# Minibinder variants against a SpoU-type RNA methyltransferase

A protein surface that mixes prolines, aromatic rings, positive charges and exposed backbone poses a chemical problem: a partner must cover the nonpolar parts while compensating the polar groups it takes out of water. Here that surface belongs to a tRNA/rRNA methyltransferase SpoU type domain-containing protein from Bacteroidota, and the partner is a 64-residue minibinder.

Target sequence: MPAQGLGERLSAEAFGQAERLPVRLVLDNIRSGQNVGACFRSADAFRIDGLDLCGITCHPPHRDILKSALGASGHVPWNAYAETLSAVQHLQSTGWKVAAVEQAPNSVALQEWRPVQGERWALVLGNEVRGVAPEVLEACDRVVEMPQYGVKQSINVSVCAGVYLWQAALHLRHS

Starting binder: RIRVEPVPDPDDPDNTLYTVFIELGPDGYYLFGKIFYENDEPDTSLMSPYERIAYEAFLEAKAQ

This is the structural model for those sequences.
């Protein structure tokens, strides 16, 4: 059992302003350290629980992360995994629901994805070229798709992260 | 099991950042990580247990 004493009791009174959003970003083989650092910035801005940096995804103190995070990497903890599937399975075993950020059959549109108070969600962001790996996608509890109406479906992964975090925050902070 | 890497801040060479790694799982299968900047005064009241362990390691490394 983790420690349950004073920290839990204080959290009930303090947590209206300081509690982390029960959301994590899982970075599935993200190629660009700049994209990783931008994800740290969004993670700090929304005060999420942390990042899971998987596969080839670089982690601090990588220079490109430090430059693009603009100090945010000092406020957000992270885990690193050799394989994304391991991160997904570990999250699921510890009470997290896992959604892939991807276009797929039977996806839920982002505006219809409405987390319920008490839920804990991890969002999987995929490789800039290949998207979320198929075995990872199959393991996720949900696939959530942001509708895109342009000629190309190429919104930067770190921008997607911000949009998805905003949607999650609307439901997890306002209920 | 706990490792601390001090490096110069690439955006402020008069500042040092400390990356704390905690190896977890069999054979260090995954890592928890946290960065602390030398002059930052983080709010410790909301740190998770691993963040507190990392913060203590950072303080020890900085004192040397």

All structures and binding effects described here are computed by a predictive model, not measured in a laboratory. Each trial makes a change to the reference, meaning the best binder design so far, and is judged against it.

Trial 1. Binder Phe32, in the third strand, rests against target Pro77. What does Phe32Met do? Prediction: The variant is expected to be a much weaker binder, and it cannot be placed reliably on the target. A flat aromatic ring often pairs well with proline, and flexible methionine probably cannot supply the same surface.

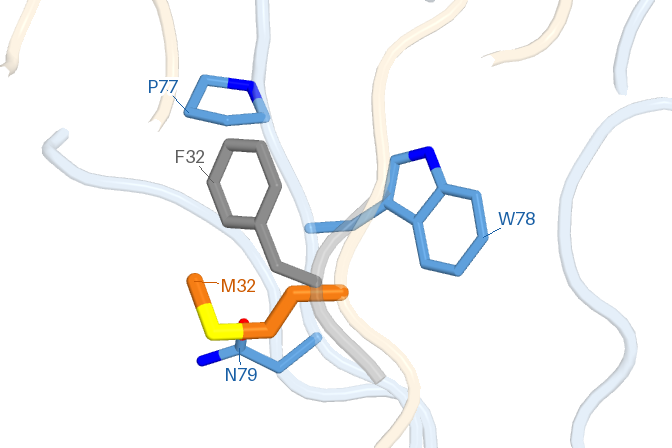
Phe32Met laid onto the reference pose near target Pro77, Trp78 and Asn79, with the old side chain gray, the new one orange and target residues blue. Throughout, dashed lines are the polar contacts of just the one model drawn; only those that persist from model to model count as bonds in the text.

Trial 2. Asp11, in a binder loop, only grazes target Leu66. How does Asp11Trp fare? Prediction: A much weaker binder is expected, with no dependable docking arrangement. So slight an original contact does not explain this, although the loop may need a small or acidic residue here.

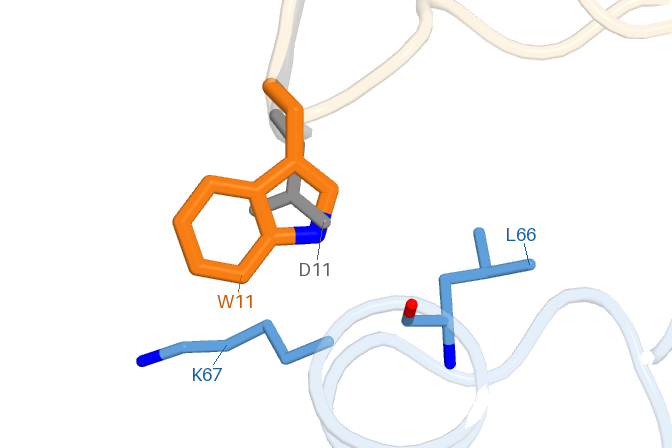
Asp11Trp beside target Leu66 and Lys67.

Trial 3. What follows when Phe32Ile puts a branched aliphatic side chain in place of the ring that meets target Pro77? Prediction: This design is expected to be a far weaker binder, and its position on the target is uncertain. Isoleucine is hydrophobic and suits strands, so those properties alone appear insufficient at this position.

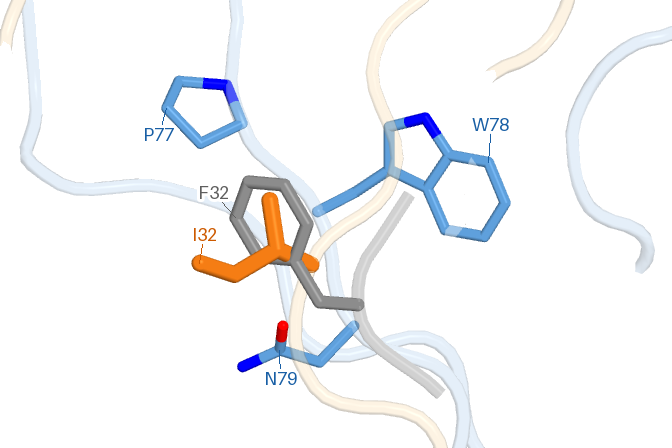
Phe32Ile with target Pro77, Trp78 and Asn79.

Trial 4. Glu51, in the binder's helix, forms a salt bridge with target Arg20 and touches target Pro77. What is the effect of Glu51Arg? Prediction: The result is expected to be a much weaker binder. No convincing complex emerges, plausibly because the acidic partner of target Arg20 is gone and a repelling positive charge takes its place.

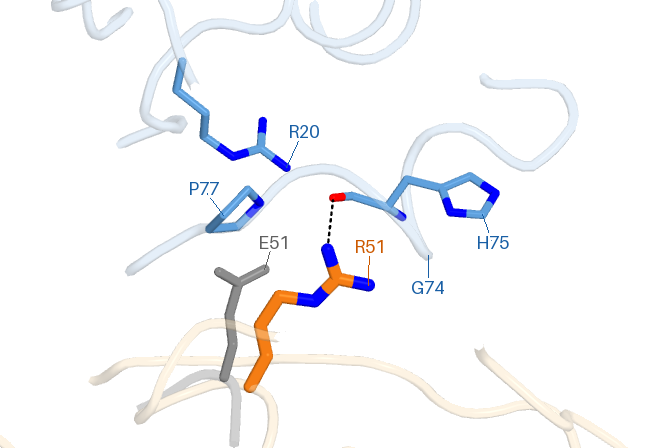
Glu51Arg with target Arg20, Gly74, His75 and Pro77.

Trial 5. Binder Tyr37, in the third strand, lies over target Gly71 and Gly74. How does Tyr37Ala compare? Prediction: It is expected to be a stronger binder and becomes the reference. Alanine keeps the contact with target Gly71. Binder Pro10 gains target Lys67, binder Thr19 shifts from target Pro61 to Pro60, and binder Lys34 approaches the similarly charged target Arg20. Binder Phe21 and Tyr30 lose target His59 and His90, respectively. Removing a bulky ring may let the sheet settle into a better overall fit.

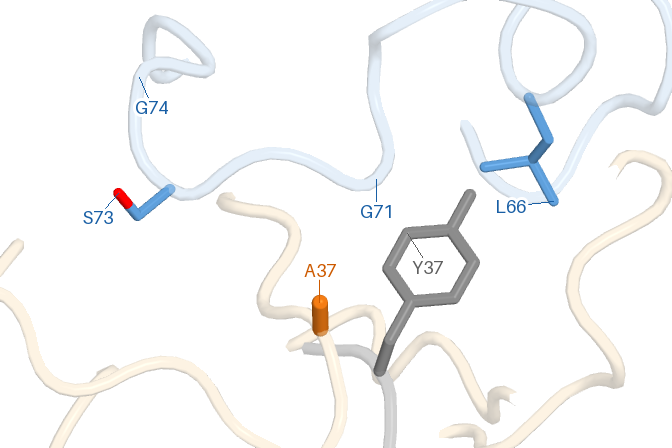
Tyr37Ala near target Leu66, Gly71, Ser73 and Gly74.

Trial 6. Asp43 sits in a binder loop and has no consistent contact with the target. What does Asp43Trp bring? Prediction: A far weaker binder is expected, without a well-defined bound position. Contacts offer no explanation; the aspartate might help shape the binder's own loop.

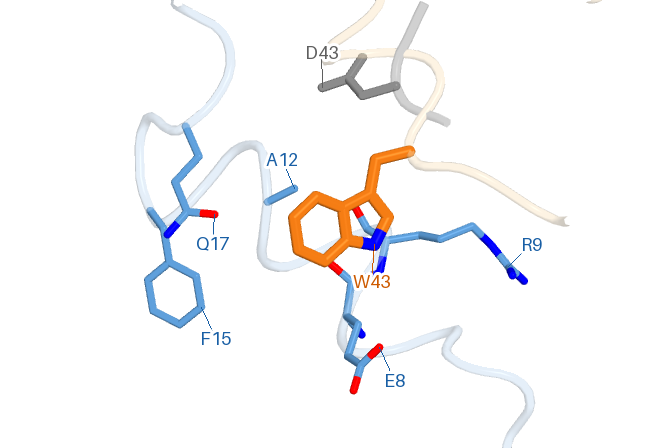
Asp43Trp with target Arg9, Phe15 and Gln17.

Trial 7. Binder Glu51 still pairs with target Arg20 and leans on target Pro77. What happens with Glu51Trp? Prediction: The variant is expected to be a much weaker binder, and its docking is unresolved. Tryptophan is neutral, which suggests that losing the salt bridge matters even without charge reversal, though its bulk may also interfere.

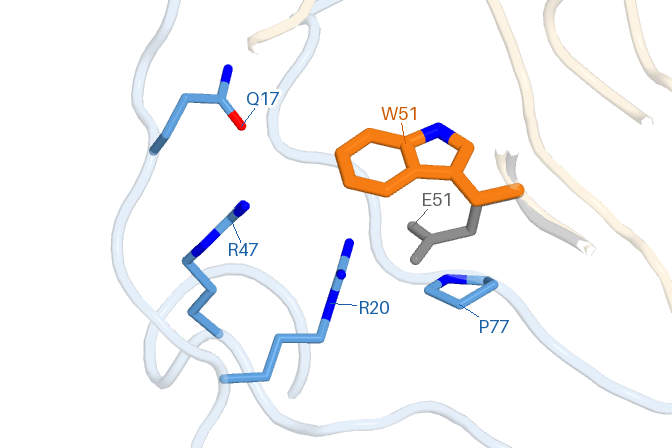
Glu51Trp laid onto the reference pose near target Gln17, Arg20, Arg47 and Pro77.

Trial 8. With Ala37 now in the binder, how does Phe32Ile fare at the contact with target Pro77? Prediction: Again it is expected to be a much weaker binder, with no reliable placement. The apparent need for the aromatic ring persists in this background.

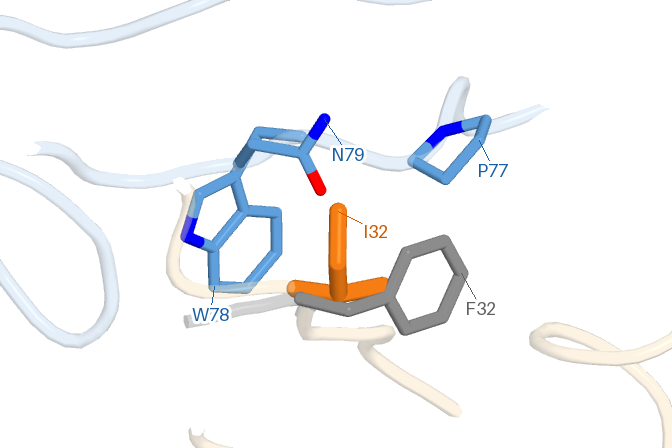
Phe32Ile laid onto the reference pose beside target Pro77, Trp78 and Asn79.

Trial 9. Binder Leu17, in the second strand, sits against target Leu66. What does Leu17Glu do? Prediction: The glutamate variant is expected to be a far weaker binder. It finds no convincing fit, probably because a carboxylate is costly to take out of water and a leucine neighbor offers nothing polar in return.

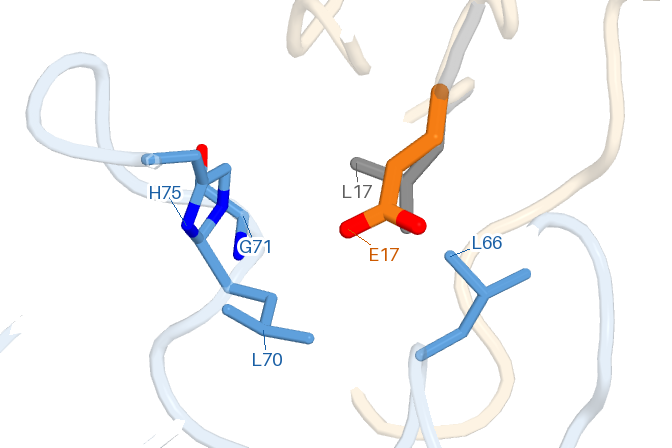
Leu17Glu laid onto the reference pose near target Leu66, Leu70 and His75.

Trial 10. Binder Ile35, in the third strand, touches target Pro60 and Leu66 in the reference. How does Ile35Tyr compare? Prediction: A much weaker binder is expected, and the arrangement of the complex is uncertain. Tyrosine's long ring and polar hydroxyl may fit poorly in a space suited to a compact hydrocarbon.

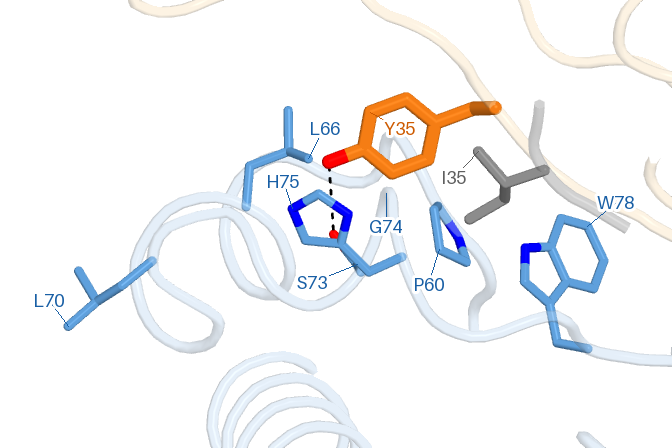
Ile35Tyr among target Pro60, Leu66, His75 and Trp78.

Trial 11. Binder Gly33, also in the third strand, shares a backbone hydrogen bond with target Trp78. What follows from Gly33Phe? Prediction: This is expected to be a much weaker binder, lacking a trustworthy bound structure. Phenylalanine could in principle make the same bond, so the likely problem is that its ring holds the backbones apart.

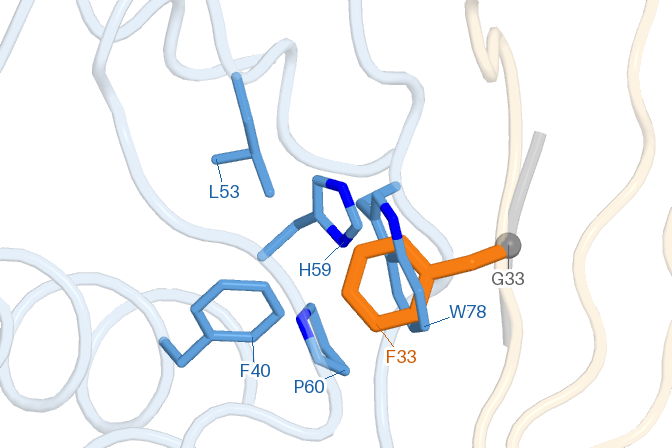
Gly33Phe laid onto the reference pose near target His59, Pro60 and Trp78.

Trial 12. Binder Phe21, in the second strand, now contacts target Trp78. What is the effect of Phe21Ile? Prediction: The design is expected to be a much stronger binder and becomes the reference, retaining Ala37. Isoleucine still meets target Trp78. Binder Thr19 regains target Pro61, binder Leu31 reaches target His59, and binder Val7 trades target Pro61 for Leu66. The smaller, strand-favoring side chain seems to let its neighbors fit more closely.

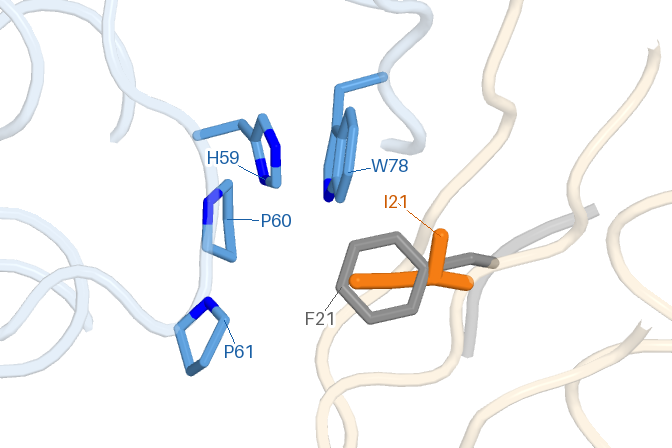
Phe21Ile with target His59, Pro60, Pro61 and Trp78.

Trial 13. Binder Lys34, in the third strand, hydrogen-bonds to the backbone of target His75 and lies near target Arg20. What does Lys34Arg do? Prediction: It is expected to be about as strong a binder as the reference, which stays in place. Arginine keeps both the hydrogen bond and the closeness of like charges, so the balance presumably changes little.

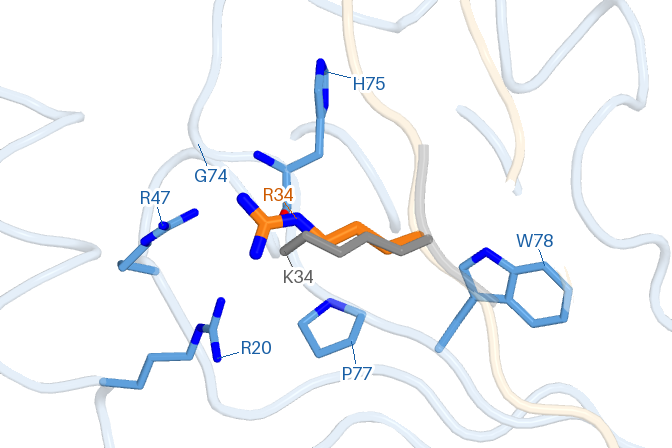
Lys34Arg with target Arg20, His75 and Pro77.

Trial 14. Binder Thr19, in the second strand, nestles against target Pro60 and Pro61. How does Thr19Tyr fare? Prediction: A far weaker binder is expected, with no clear docking position. Although aromatic rings can pair well with proline, this spot probably lacks room for one.

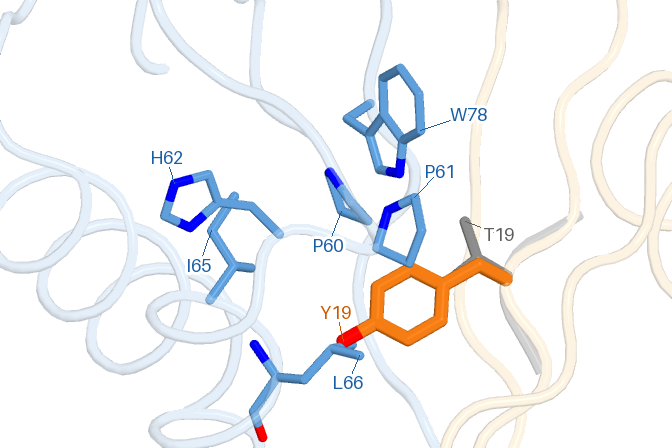
Thr19Tyr laid onto the reference pose near target Pro60, Pro61 and Leu66.

Trial 15. In the binder carrying Ile21 and Ala37, Glu51 keeps its contacts with target Arg20 and Pro77. What does Glu51Trp do here? Prediction: Once more the variant is expected to be a much weaker binder, and it cannot be positioned with confidence. A better fit elsewhere apparently does not make up for replacing the salt bridge with a large ring.

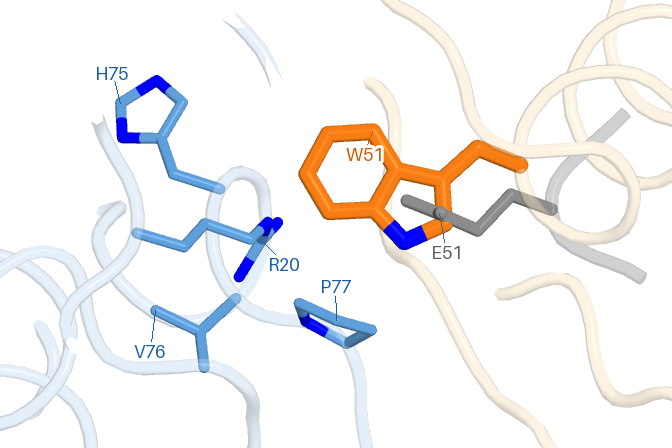
Glu51Trp beside target Arg20, His75, Val76 and Pro77.

Trial 16. Binder Tyr29, in the loop before the third strand, only brushes target Ala80 and Tyr81. What follows from Tyr29Thr? Prediction: A stronger binder is expected, and the change is carried into the reference. Threonine touches target Ala82, and their backbones form a hydrogen bond. Binder Tyr30 gains contact with target Asn79, while binder Leu31 adds a backbone hydrogen bond to that residue and loses target Trp78. Threonine favors an extended backbone and may lengthen the pairing between the chains.

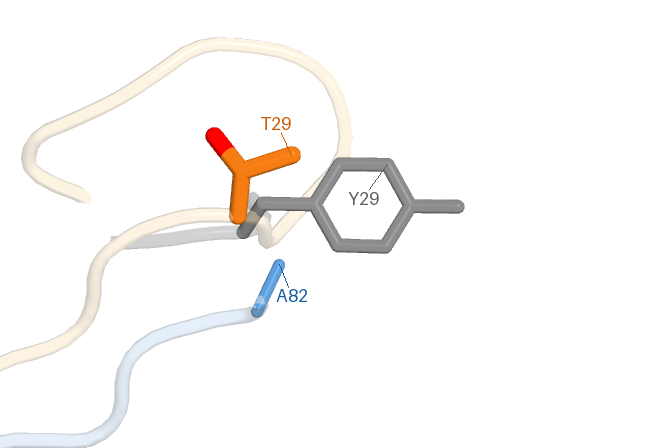
Tyr29Thr beside target Ala82.

Trial 17. Binder Ile21 lies against target Trp78. With Thr29 in the binder, how does Ile21Phe compare? Prediction: It is expected to be a much weaker binder. The ring touches target Pro60 as well as Trp78, but binder Thr19, Thr29 and Leu31 lose their packing against target Pro61, Ala82 and His59, respectively. The larger residue seems to gain local contact at the expense of the wider fit.

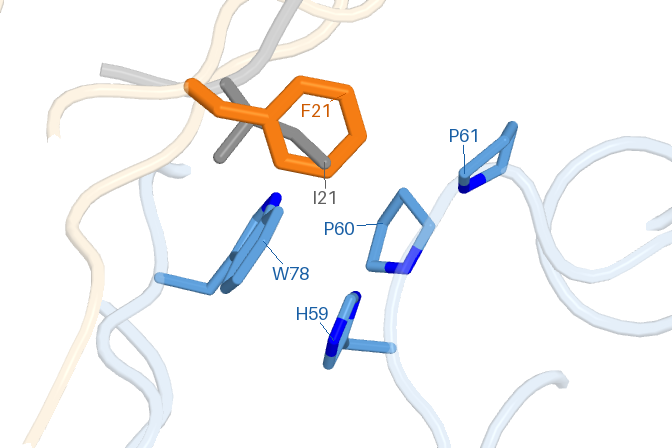
Ile21Phe with target His59, Pro60, Pro61 and Trp78.

Trial 18. Binder Leu31, in the third strand, touches target His59 and Ala80 and makes backbone hydrogen bonds with target Asn79 and Ala80. What does Leu31Phe do? Prediction: The variant is expected to be a weaker binder. Phenylalanine keeps the interactions with target Ala80 but loses target His59 and Asn79, and binder Thr29 no longer rests against target Ala82. Binder Val7 and Lys34 gain target Pro61 and Pro77, respectively. The ring may nudge this end of the strand out of alignment.

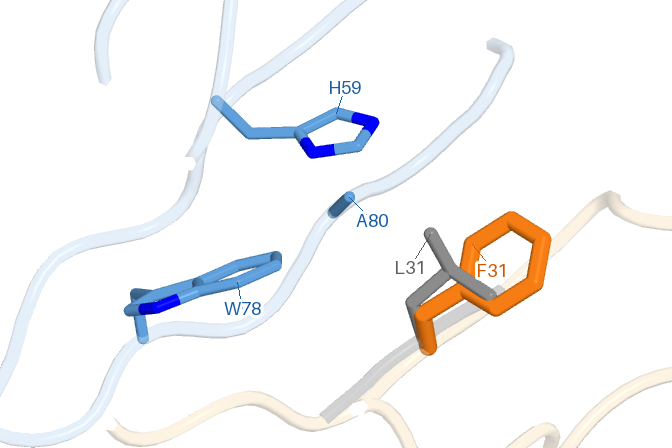
Leu31Phe with target His59, Trp78 and Ala80.

The best design overall is that of trial 16, Phe21Ile/Tyr29Thr/Tyr37Ala, which is expected to be a much stronger binder than the start and has a confidently predicted interface.

Final binder: RIRVEPVPDPDDPDNTLYTVIIELGPDGTYLFGKIFAENDEPDTSLMSPYERIAYEAFLEAKAQ

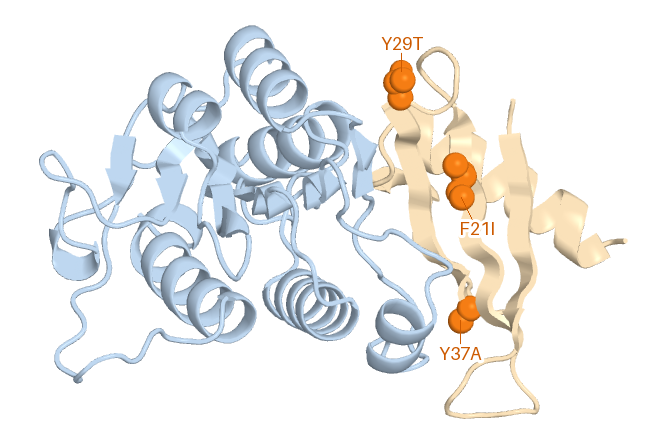
The whole final complex, with the target pale blue, the binder pale orange and side chains that differ from the start as orange spheres.

Against this target, the predictions favor a binder strand that pairs with the target's backbone: binder Thr29, Leu31 and Gly33 bond to target Ala82, Ala80 and Trp78, respectively. Beside that pairing, they favor an aromatic ring at binder position 32 against target Pro77, and glutamate at binder position 51 opposite target Arg20. Aliphatic binder Leu17 and Ile35 cover target Leu66, while lysine and arginine serve about equally at binder position 34.

Elsewhere on the binder, modest size is preferred: threonine at 19 against target Pro60 and Pro61, isoleucine at 21 against target Trp78, and alanine at 37. The binder's loop aspartates are better kept than replaced by tryptophan; Asp11 forms a salt bridge with target Lys67 in the final model, while the role of Asp43 remains unexplained. The predictions argue against putting an acid at binder position 17, removing the ring at 32 or the acid at 51, and placing bulky aromatics at 19, 21, 29, 31, 33, 35 or 37.